Mutating a nanobody against PqqD

The starting design is a nanobody set against coenzyme PQQ synthesis protein D (PqqD) from Intrasporangiaceae. The structures and binding outcomes here all come from computer prediction, and none has been measured.

Target sequence: MKVQRWEATDELLRDGEAAILIRGNVVRLTELSTVIYLLTDRAIDVRDLADQLESRFGVPTDDSTLRKTNDAVAELIRYGILRRA

Starting nanobody: QVQLVESGGGLVQAGGSLRLSCAASGRTYSINAMGWFRQAPGKEREIVGAINWDSGRTYYADSVRGRVTISRDYAQNTVYLQMNSLKPEDTAVYYCAAHTSAVNFGPLSEGSYNYWGQGTQVTVSS

The two are predicted to dock like this:
């Protein structure tokens, strides 16, 4: 599955966490979700996204990063921040 | 689906040090941040500090800055609160909390935390 972010009206990045203005609402992203947001400027497969997150954060070698990435992506789609591409 | 258990509380003299621990279990892969809070008798619960789980970046309340350190053992799903130069005003029940959502209200905001431990008492004698 590929995902891509919607274009936000405005963005503020502070201490590794983004606050984005989208559809008149301010949504503050966790540090992980901020990196997901930054990496989804163009459409990306969720497995490739999880691989990049592992490289950046040095996470465990089991499937836990993919599960965490899938959960975060699903939530960000529900918030209208990401879309299926 | 995340359980948190604090330990390490007790009685300590002013000027002393104490280290609190919080062990997480359950769906620990879902943790995005861990926080330490405290509640003194007759007061509202307040943030002490927080740590982003994946990066290890820390945040501290102004009232404790320079006297506390938050660290984590990523492999054991445990967060620590090292407290130094303790004052009688630090007497409180200390709570560990976890944040598992993709969005938040800030790392120092109580509303960001959806799992809580039972608390451990810290008493600082004068």
């Amino acid at each position: 599955m590929k995902v891509q972010r919607w274009e936000a009206t405005d963005e503020l990045l502070r201490d590794g966490e983004a606050a984005i203005l989208i559809r008149g609402n301010v949504v503050r992203l966790t540090e992980l979700s901020t990196v997901i947001y930054l990496l989804t400027d163009r459409a990306i497969d969720v497995r490739d996204l999880a691989d990049q997150l592992e490289s950046r954060f040095g996470v465990p070698t089991d499937d836990s990063t993919l599960r965490k990435t899938n959960d975060a992506v699903a939530e960000l789609i529900r918030y209208g921040i990401l879309r299926r591409a | 689906q995340v359980q948190l258990v604090e330990s390490g509380g007790g009685l300590v003299q002013a000027g002393g040090s104490l280290r609190l621990s919080c062990a997480a279990s359950g769906r620990t892969y879902s943790i995005n941040a861990m926080g330490w809070f405290r509640q003194a008798p007759g007061k509202e619960r307040e943030i002490v500090g927080a740590i982003n789980w994946d990066s290890g970046r820390t945040y501290y309340a102004d009232s404790v800055r320079g006297r506390v350190t938050i660290s984590r053992d990523y492999a054991q799903n445990t967060v620590y609160l090292q407290m130094n130069s303790l004052k009688p005003e630090d007497t409180a029940v200390y709570y560990c909390a976890a944040h598992t959502s993709a969005v938040n209200f800030g790392p120092l905001s109580e509303g960001s935390y959806n799992y809580w431990g039972q608390g451990t008492q810290v008493t600082v004698s004068s």

Numbering runs sequentially along each chain, without an antibody scheme. In CDR3, the binder's Ala102 and Asn104 pair backbone to backbone with target Thr30 and Arg28. Between them, Val103 rests on target Val27 and Tyr79, while Ser101 hydrogen bonds to target Glu75.

CDR1 lies along a target helix, with its Arg27 forming a salt bridge to target Asp71 and its Tyr29, Ile31 and Asn32 meeting target Lys68. CDR2 gathers around target Glu31, and its Asp54 reaches target Phe57 and Lys68. Framework Tyr74 leans on target Val59 and Pro60. Each variant mutates the binder and is compared with the parent, meaning the best design so far.

(1) Bottom line on alanine 102 to lysine: much poorer predicted binding. The alanine nestles against target Ala72, Glu75 and Leu76, with its backbone bonded to target Thr30, Ser33 and Glu75. The lysine variant has no reliable pose to inspect, but burying a charge at this backbone anchor may be too costly.

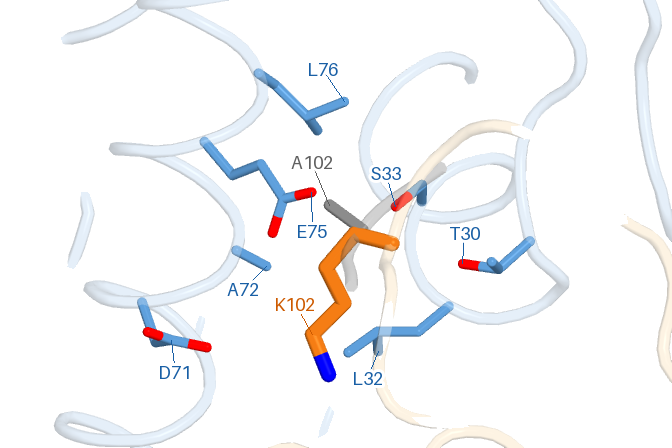
Alanine 102 to lysine near target Thr30, Ala72 and Glu75, with the old side chain gray, the new one orange and target residues blue. Only one of the repeated predictions is pictured each time, with dashes for its possible hydrogen bonds; a bond that most other predictions lack is treated as absent in the text.

(2) Predicted affinity after tyrosine 59 to phenylalanine and proline 107 to leucine is about the same as the parent's. Tyr59 only grazes target Asp15 and Glu17, and phenylalanine makes no lasting contact. Position 107 brushes target Glu17 either way. Both seem too peripheral for these swaps to matter, and the parent stays.

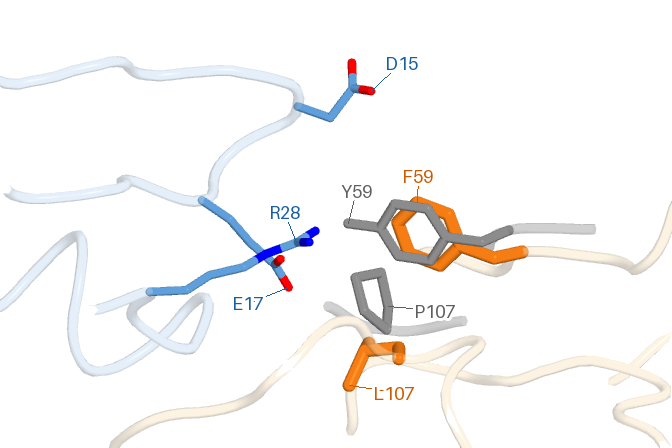
Tyrosine 59 to phenylalanine and proline 107 to leucine, with target Asp15, Glu17 and Arg28.

(3) Flagging arginine 57 to serine with tyrosine 59 to asparagine: probably indistinguishable from the parent in the model. Serine gives up the salt bridge to target Glu31, and Asn59 has no steady partner. The bridge may be worth little, or a new bond from the binder's Phe105 backbone to target Arg28 may compensate. Neither mutation is kept.

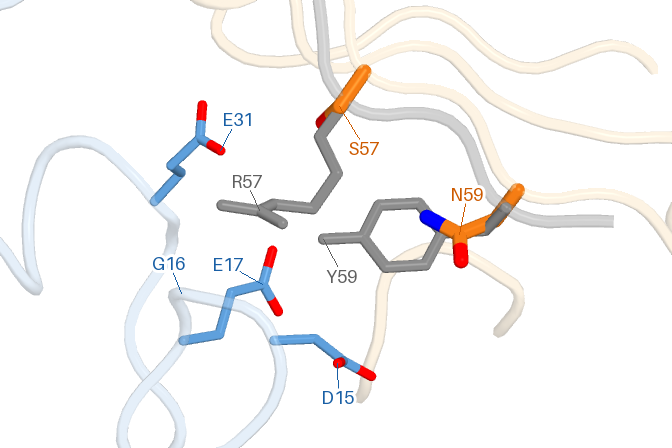
Arginine 57 to serine and tyrosine 59 to asparagine, with target Asp15, Glu17 and Glu31.

(4) The model suggests that glycine 106 to asparagine leaves affinity higher than before, so this becomes the parent. Either residue only skims target Arg28. However, the binder's Asn104 gains a side-chain hydrogen bond to the Arg28 backbone, while binder Asn32 loses its bond to target Lys68. Replacing a flexible glycine may help by settling CDR3 against the target strand.

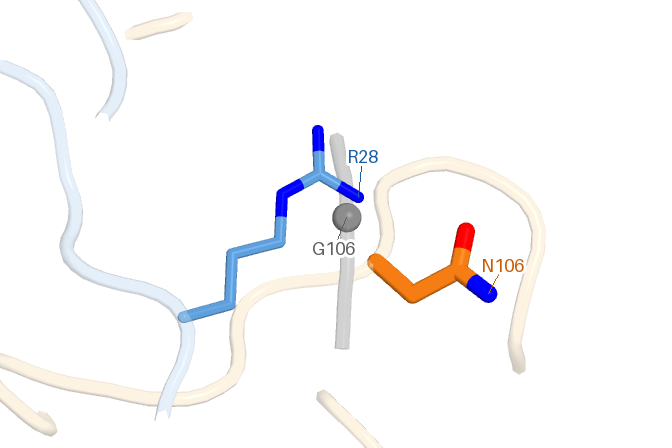
Glycine 106 to asparagine beside target Arg28.

(5) Engineered into the parent, tyrosine 29 to asparagine and asparagine 106 to glutamate loosen predicted binding. The tyrosine lies across target Ser64, Arg67 and Lys68, whereas asparagine offers a hydrogen bond to target Asp71. Glu106 stays at the fringe of target Arg28, without a salt bridge. Lost ring packing is a plausible cause, though either mutation could be responsible.

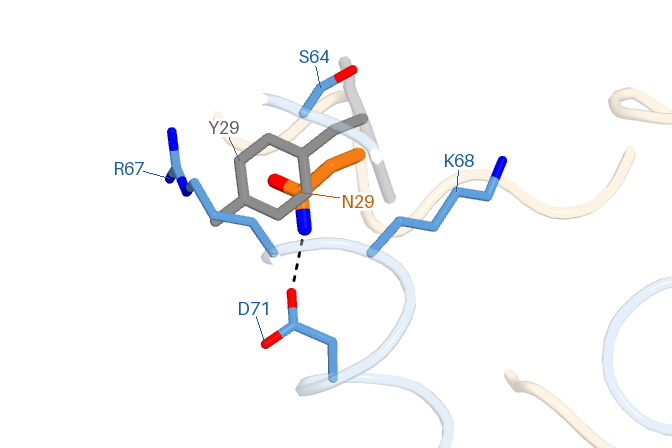
Tyrosine 29 to asparagine, with target Ser64, Arg67, Lys68 and Asp71.

(6) From what the model says, tyrosine 29 to phenylalanine likely has little effect on binding. The ring still rests on target Arg67, although it no longer packs against target Ser64 or Lys68. That suggests the hydroxyl is dispensable. The parent keeps its tyrosine.

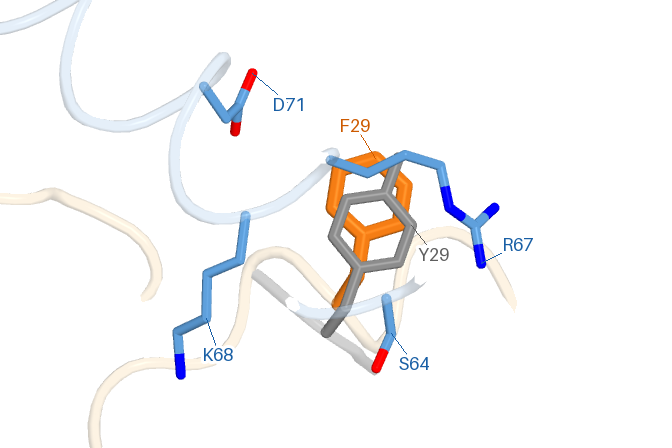
Tyrosine 29 to phenylalanine, with target Ser64, Arg67 and Lys68.

(7) Bottom line on serine 101 to alanine plus asparagine 104 to glycine: much poorer predicted binding. Alanine cannot make the serine's hydrogen bond to target Glu75. Glycine keeps the backbone pairing with target Arg28 but loses the side-chain bond, and may also make the loop floppier. This variant cannot tell us which loss matters more.

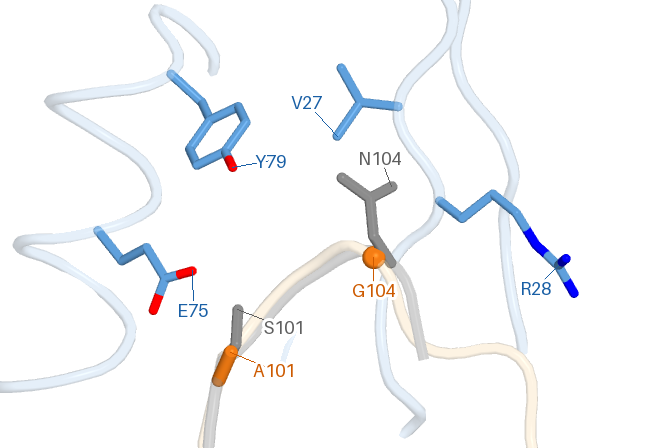
Serine 101 to alanine and asparagine 104 to glycine, with target Arg28, Glu75 and Tyr79.

(8) Computed affinity following asparagine 32 to leucine decreases relative to the parent. The asparagine lightly touches target Thr30, Leu32 and Lys68. Leucine packs against that lysine, but the binder's Tyr29 comes off it, and binder Asn104 trades the target Arg28 backbone for target Tyr79. A greasy side chain seems to fit this partly polar spot poorly.

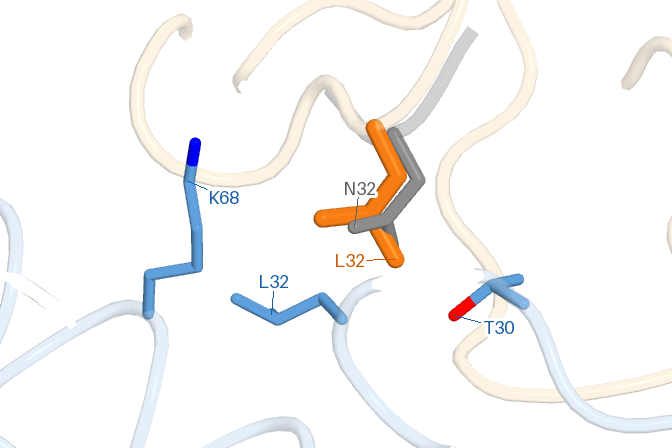
Asparagine 32 to leucine, with target Thr30, Leu32 and Lys68.

(9) Flagging alanine 102 to tyrosine: probably level with the parent in predicted binding. The backbone bonds survive, while the ring reaches target Leu32, Lys68 and Asp71 and hydrogen bonds to the aspartate. So there is room for a large neutral residue, and size alone is unlikely to explain the lysine result. The extra contacts bring no clear gain, and alanine stays.

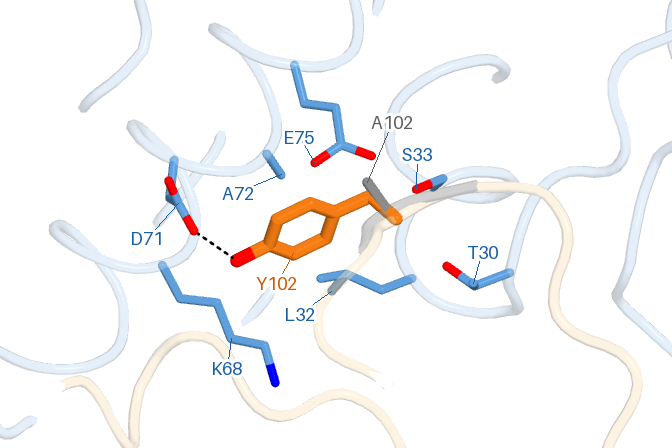
Alanine 102 to tyrosine, with target Leu32, Lys68, Asp71 and Glu75.

(10) The model suggests that asparagine 32 to aspartate with aspartate 54 to isoleucine leaves affinity about where it was. Asp32 settles against target Thr30. Ile54 keeps the contact with target Phe57 and replaces the salt bridge to target Lys68 with packing. The lysine's hydrocarbon stem may be a serviceable partner, though the mutations could also offset each other. Neither carries forward.

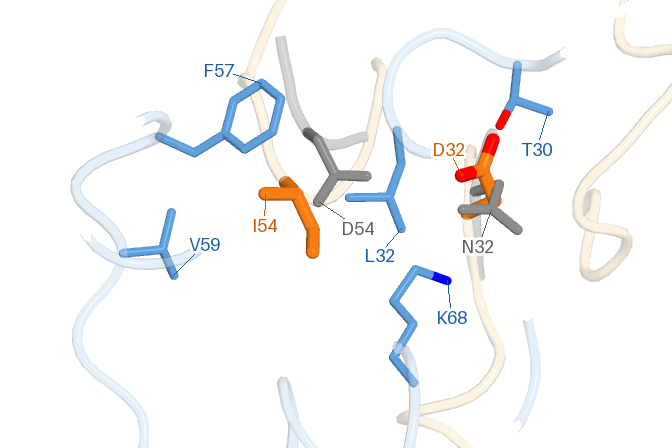
Asparagine 32 to aspartate and aspartate 54 to isoleucine, with target Thr30, Phe57 and Lys68.

(11) Introduced into the parent, valine 103 to tyrosine sharply loosens predicted binding. Tyrosine keeps the valine's contacts with target Val27 and Tyr79 and adds target Glu75, but the binder's Asn104 loses its side-chain bond to the target Arg28 backbone. The ring is probably too bulky to let the loop sit properly.

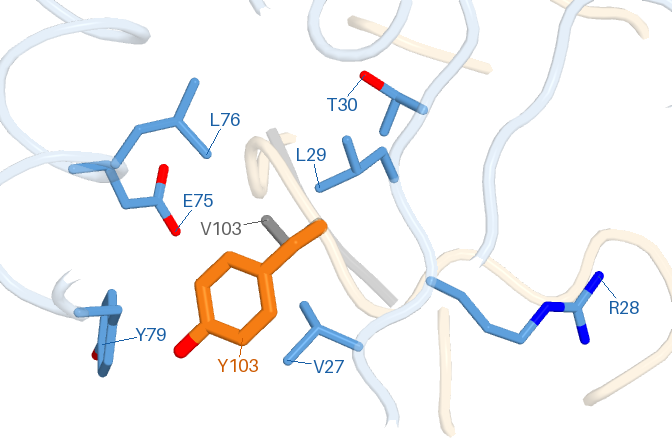
Valine 103 to tyrosine, with target Val27, Glu75 and Tyr79.

(12) Going by the model, serine 101 to asparagine with phenylalanine 105 to asparagine likely diminishes binding. Asn105 hydrogen bonds to target Glu17 and packs on target Thr30, where phenylalanine made only glancing contact. However, Asn101 misses the bond to target Glu75, and binder Asn104 again loses its side-chain hold on target Arg28. Those losses may outweigh the gains.

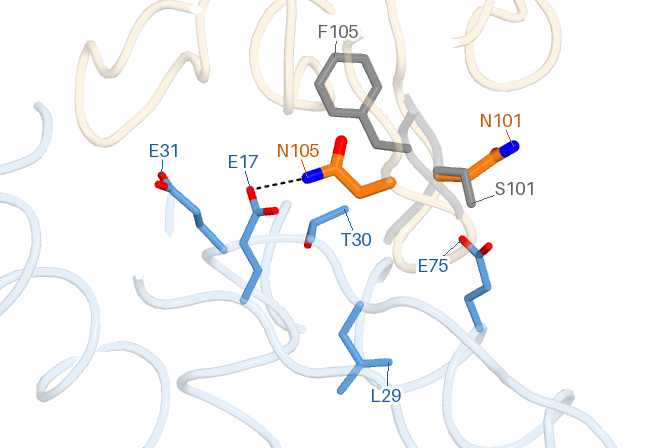
Serine 101 to asparagine and phenylalanine 105 to asparagine, with target Glu17, Thr30 and Glu75.

(13) Bottom line on asparagine 52 to aspartate: improved predicted binding, and a new parent. Both residues rest on target Glu31, and the new negative charge sits close to it and to target Glu17, which would normally be unfavorable. The binder's Arg57 switches its salt bridge from target Glu31 to Asp15, and binder Asp54 gains packing on target Leu32. CDR2 may sit better, but the contacts don't really explain the gain.

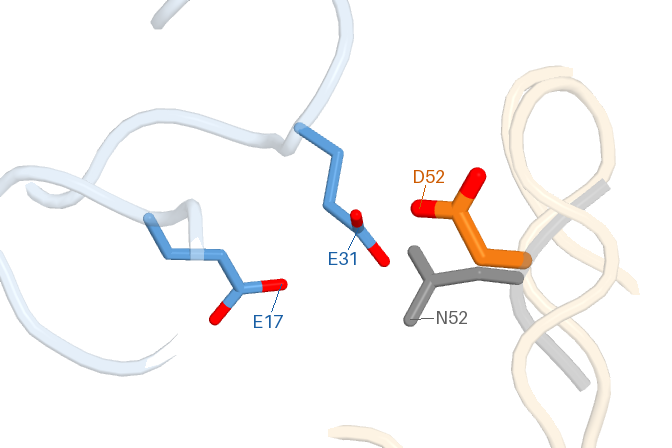
Asparagine 52 to aspartate, with target Glu17 and Glu31.

(14) Modelled affinity following valine 103 to isoleucine falls below the parent's. Isoleucine touches the same target Val27 and Tyr79, yet binder Asn104 loses its side-chain bond to the target Arg28 backbone, just as with tyrosine here. Even one extra carbon appears to crowd the site.

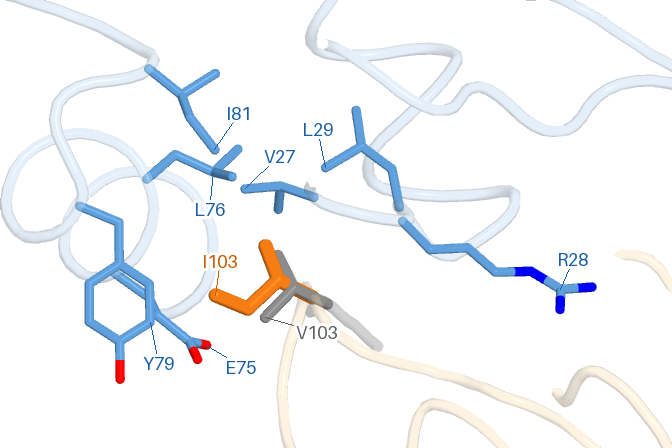
Valine 103 to isoleucine, with target Val27, Leu76 and Tyr79.

(15) Flagging asparagine 32 to glycine: probably far looser than the parent, by prediction. The light contacts with target Leu32 and Lys68 vanish. Farther away, binder Ala102 loses a backbone bond to target Thr30, and binder Tyr74 leaves target Val59. Taken with the leucine result, this suggests that a small polar side chain here helps position the loops.

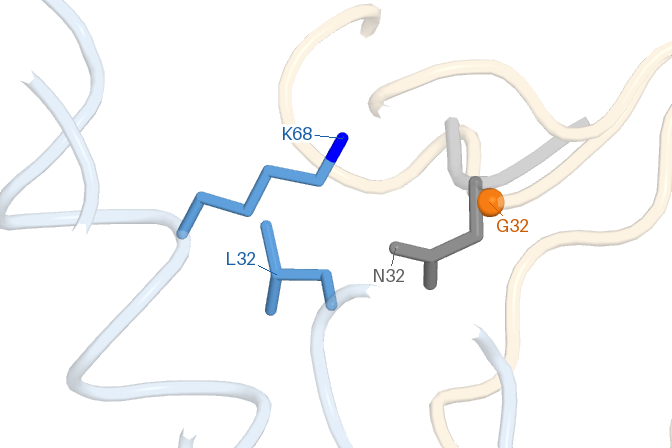
Asparagine 32 to glycine, with target Leu32 and Lys68.

(16) The model suggests that phenylalanine 105 to tyrosine leaves affinity lower than before. Phenylalanine only brushes the target, whereas tyrosine presses on target Glu17, Leu29 and Thr30 and pairs its backbone with target Arg28. Meanwhile, binder Asn104 swaps its side-chain bond from that arginine's backbone to target Tyr79. The added contact may pull CDR3 out of a better arrangement.

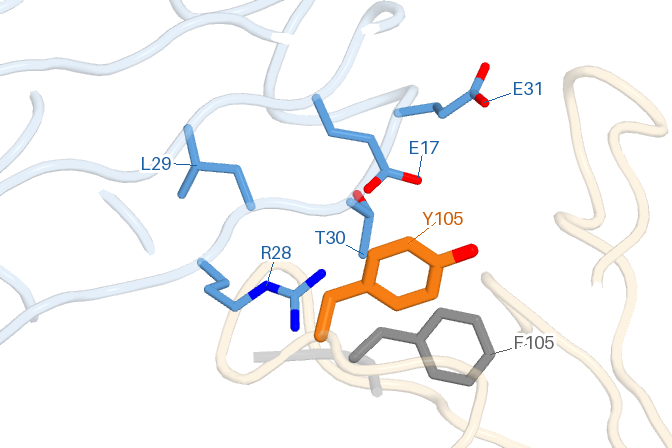
Phenylalanine 105 to tyrosine, with target Glu17, Arg28, Leu29 and Thr30.

(17) Engineered into the parent, phenylalanine 105 to tryptophan and leucine 108 to glycine tighten predicted binding, and both carry forward. Tryptophan only skims target Glu17, Arg28 and Thr30, and position 108 has no steady contact before or after. The binder's Asn32 regains its hydrogen bond to target Lys68, and binder Arg57 moves its salt bridge back to target Glu31. The benefit looks indirect and cannot be assigned to either mutation alone.

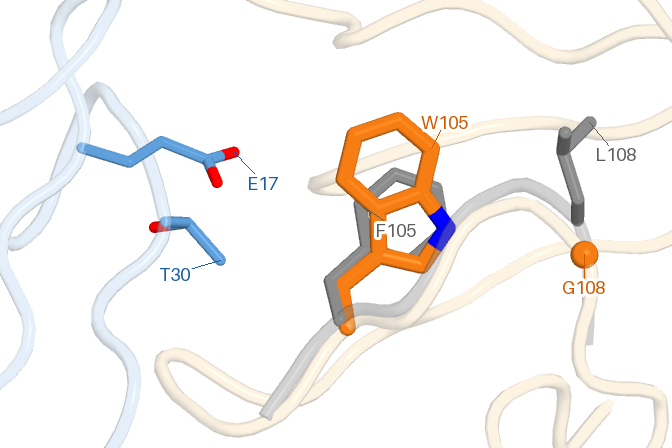
Phenylalanine 105 to tryptophan and leucine 108 to glycine, with target Glu17 and Thr30.

(18) From what the model says, serine 101 to histidine with asparagine 106 to phenylalanine likely leaves binding about the same. Histidine loses the hydrogen bond to target Glu75, while Phe106 packs against target Arg28 more closely than asparagine does. Either these effects cancel or the serine's bond matters little. The parent stays.

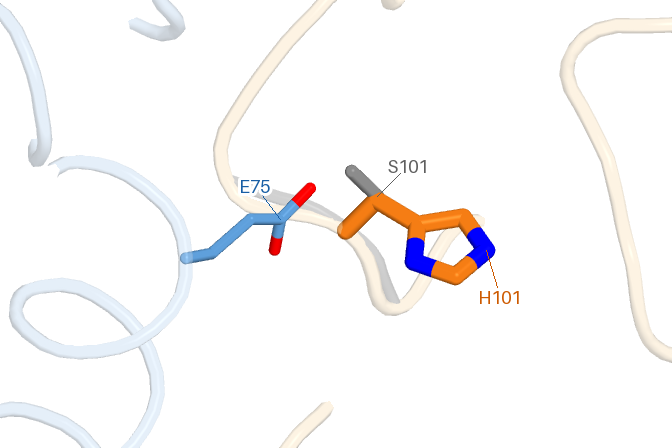
Serine 101 to histidine beside target Glu75.

(19) Bottom line on arginine 57 to histidine: predicted binding essentially unaffected. Arginine packs on target Asp15, bonds to its backbone and forms a salt bridge with target Glu31, whereas histidine merely grazes Glu31. As the earlier serine swap hinted, these contacts seem to add little, perhaps because water competes for them. The mutation is not kept.

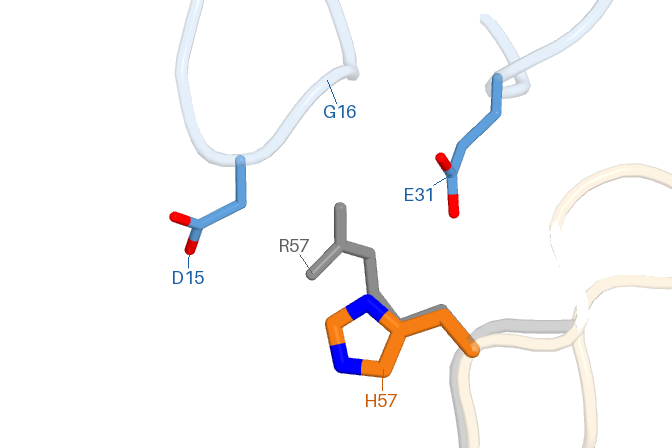
Arginine 57 to histidine, with target Asp15, Gly16 and Glu31.

The best design is variant 17, which combines asparagine 52 to aspartate, phenylalanine 105 to tryptophan, glycine 106 to asparagine and leucine 108 to glycine. It is predicted to bind far better than the start, with a confidently modelled interface.

Final nanobody: QVQLVESGGGLVQAGGSLRLSCAASGRTYSINAMGWFRQAPGKEREIVGAIDWDSGRTYYADSVRGRVTISRDYAQNTVYLQMNSLKPEDTAVYYCAAHTSAVNWNPGSEGSYNYWGQGTQVTVSS

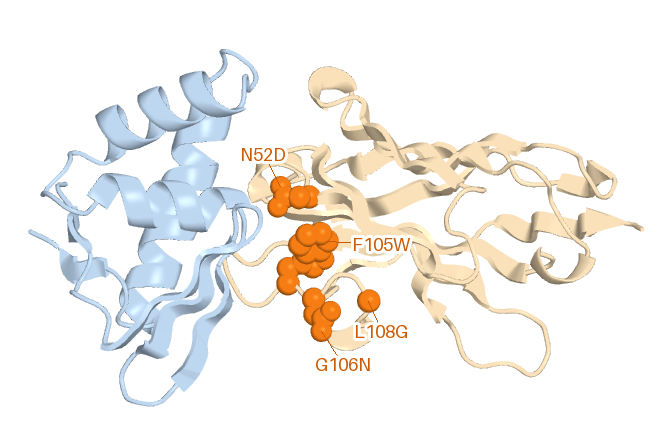
The whole final complex, with the target pale blue, the binder pale orange and side chains that differ from the start as orange spheres.

So what does this target want? The predictions favor a CDR3 paired closely with the backbone of target Arg28 and Thr30. That means a neutral residue at binder position 102, where alanine is enough, a compact valine at 103 against target Val27 and Tyr79, and asparagine at 104. Every variant that loses the bond from that asparagine's side chain to target Arg28 is predicted to bind worse.

Around this core, the predictions favor a small polar residue at binder position 32 near target Lys68, and probably an aromatic ring at 29 against target Arg67. They prefer aspartate at 52, asparagine over glycine at 106, and tryptophan at 105 together with glycine at 108. Binder positions 57, 59 and 107 look forgiving.

The choices they disfavor are lysine at 102, anything larger than valine at 103, leucine or glycine at 32, tyrosine at 105, and stripping the polar groups from 101 and 104 together. Extra contact is a poor guide here, since the predicted gains seem to come from helping the existing contacts sit well.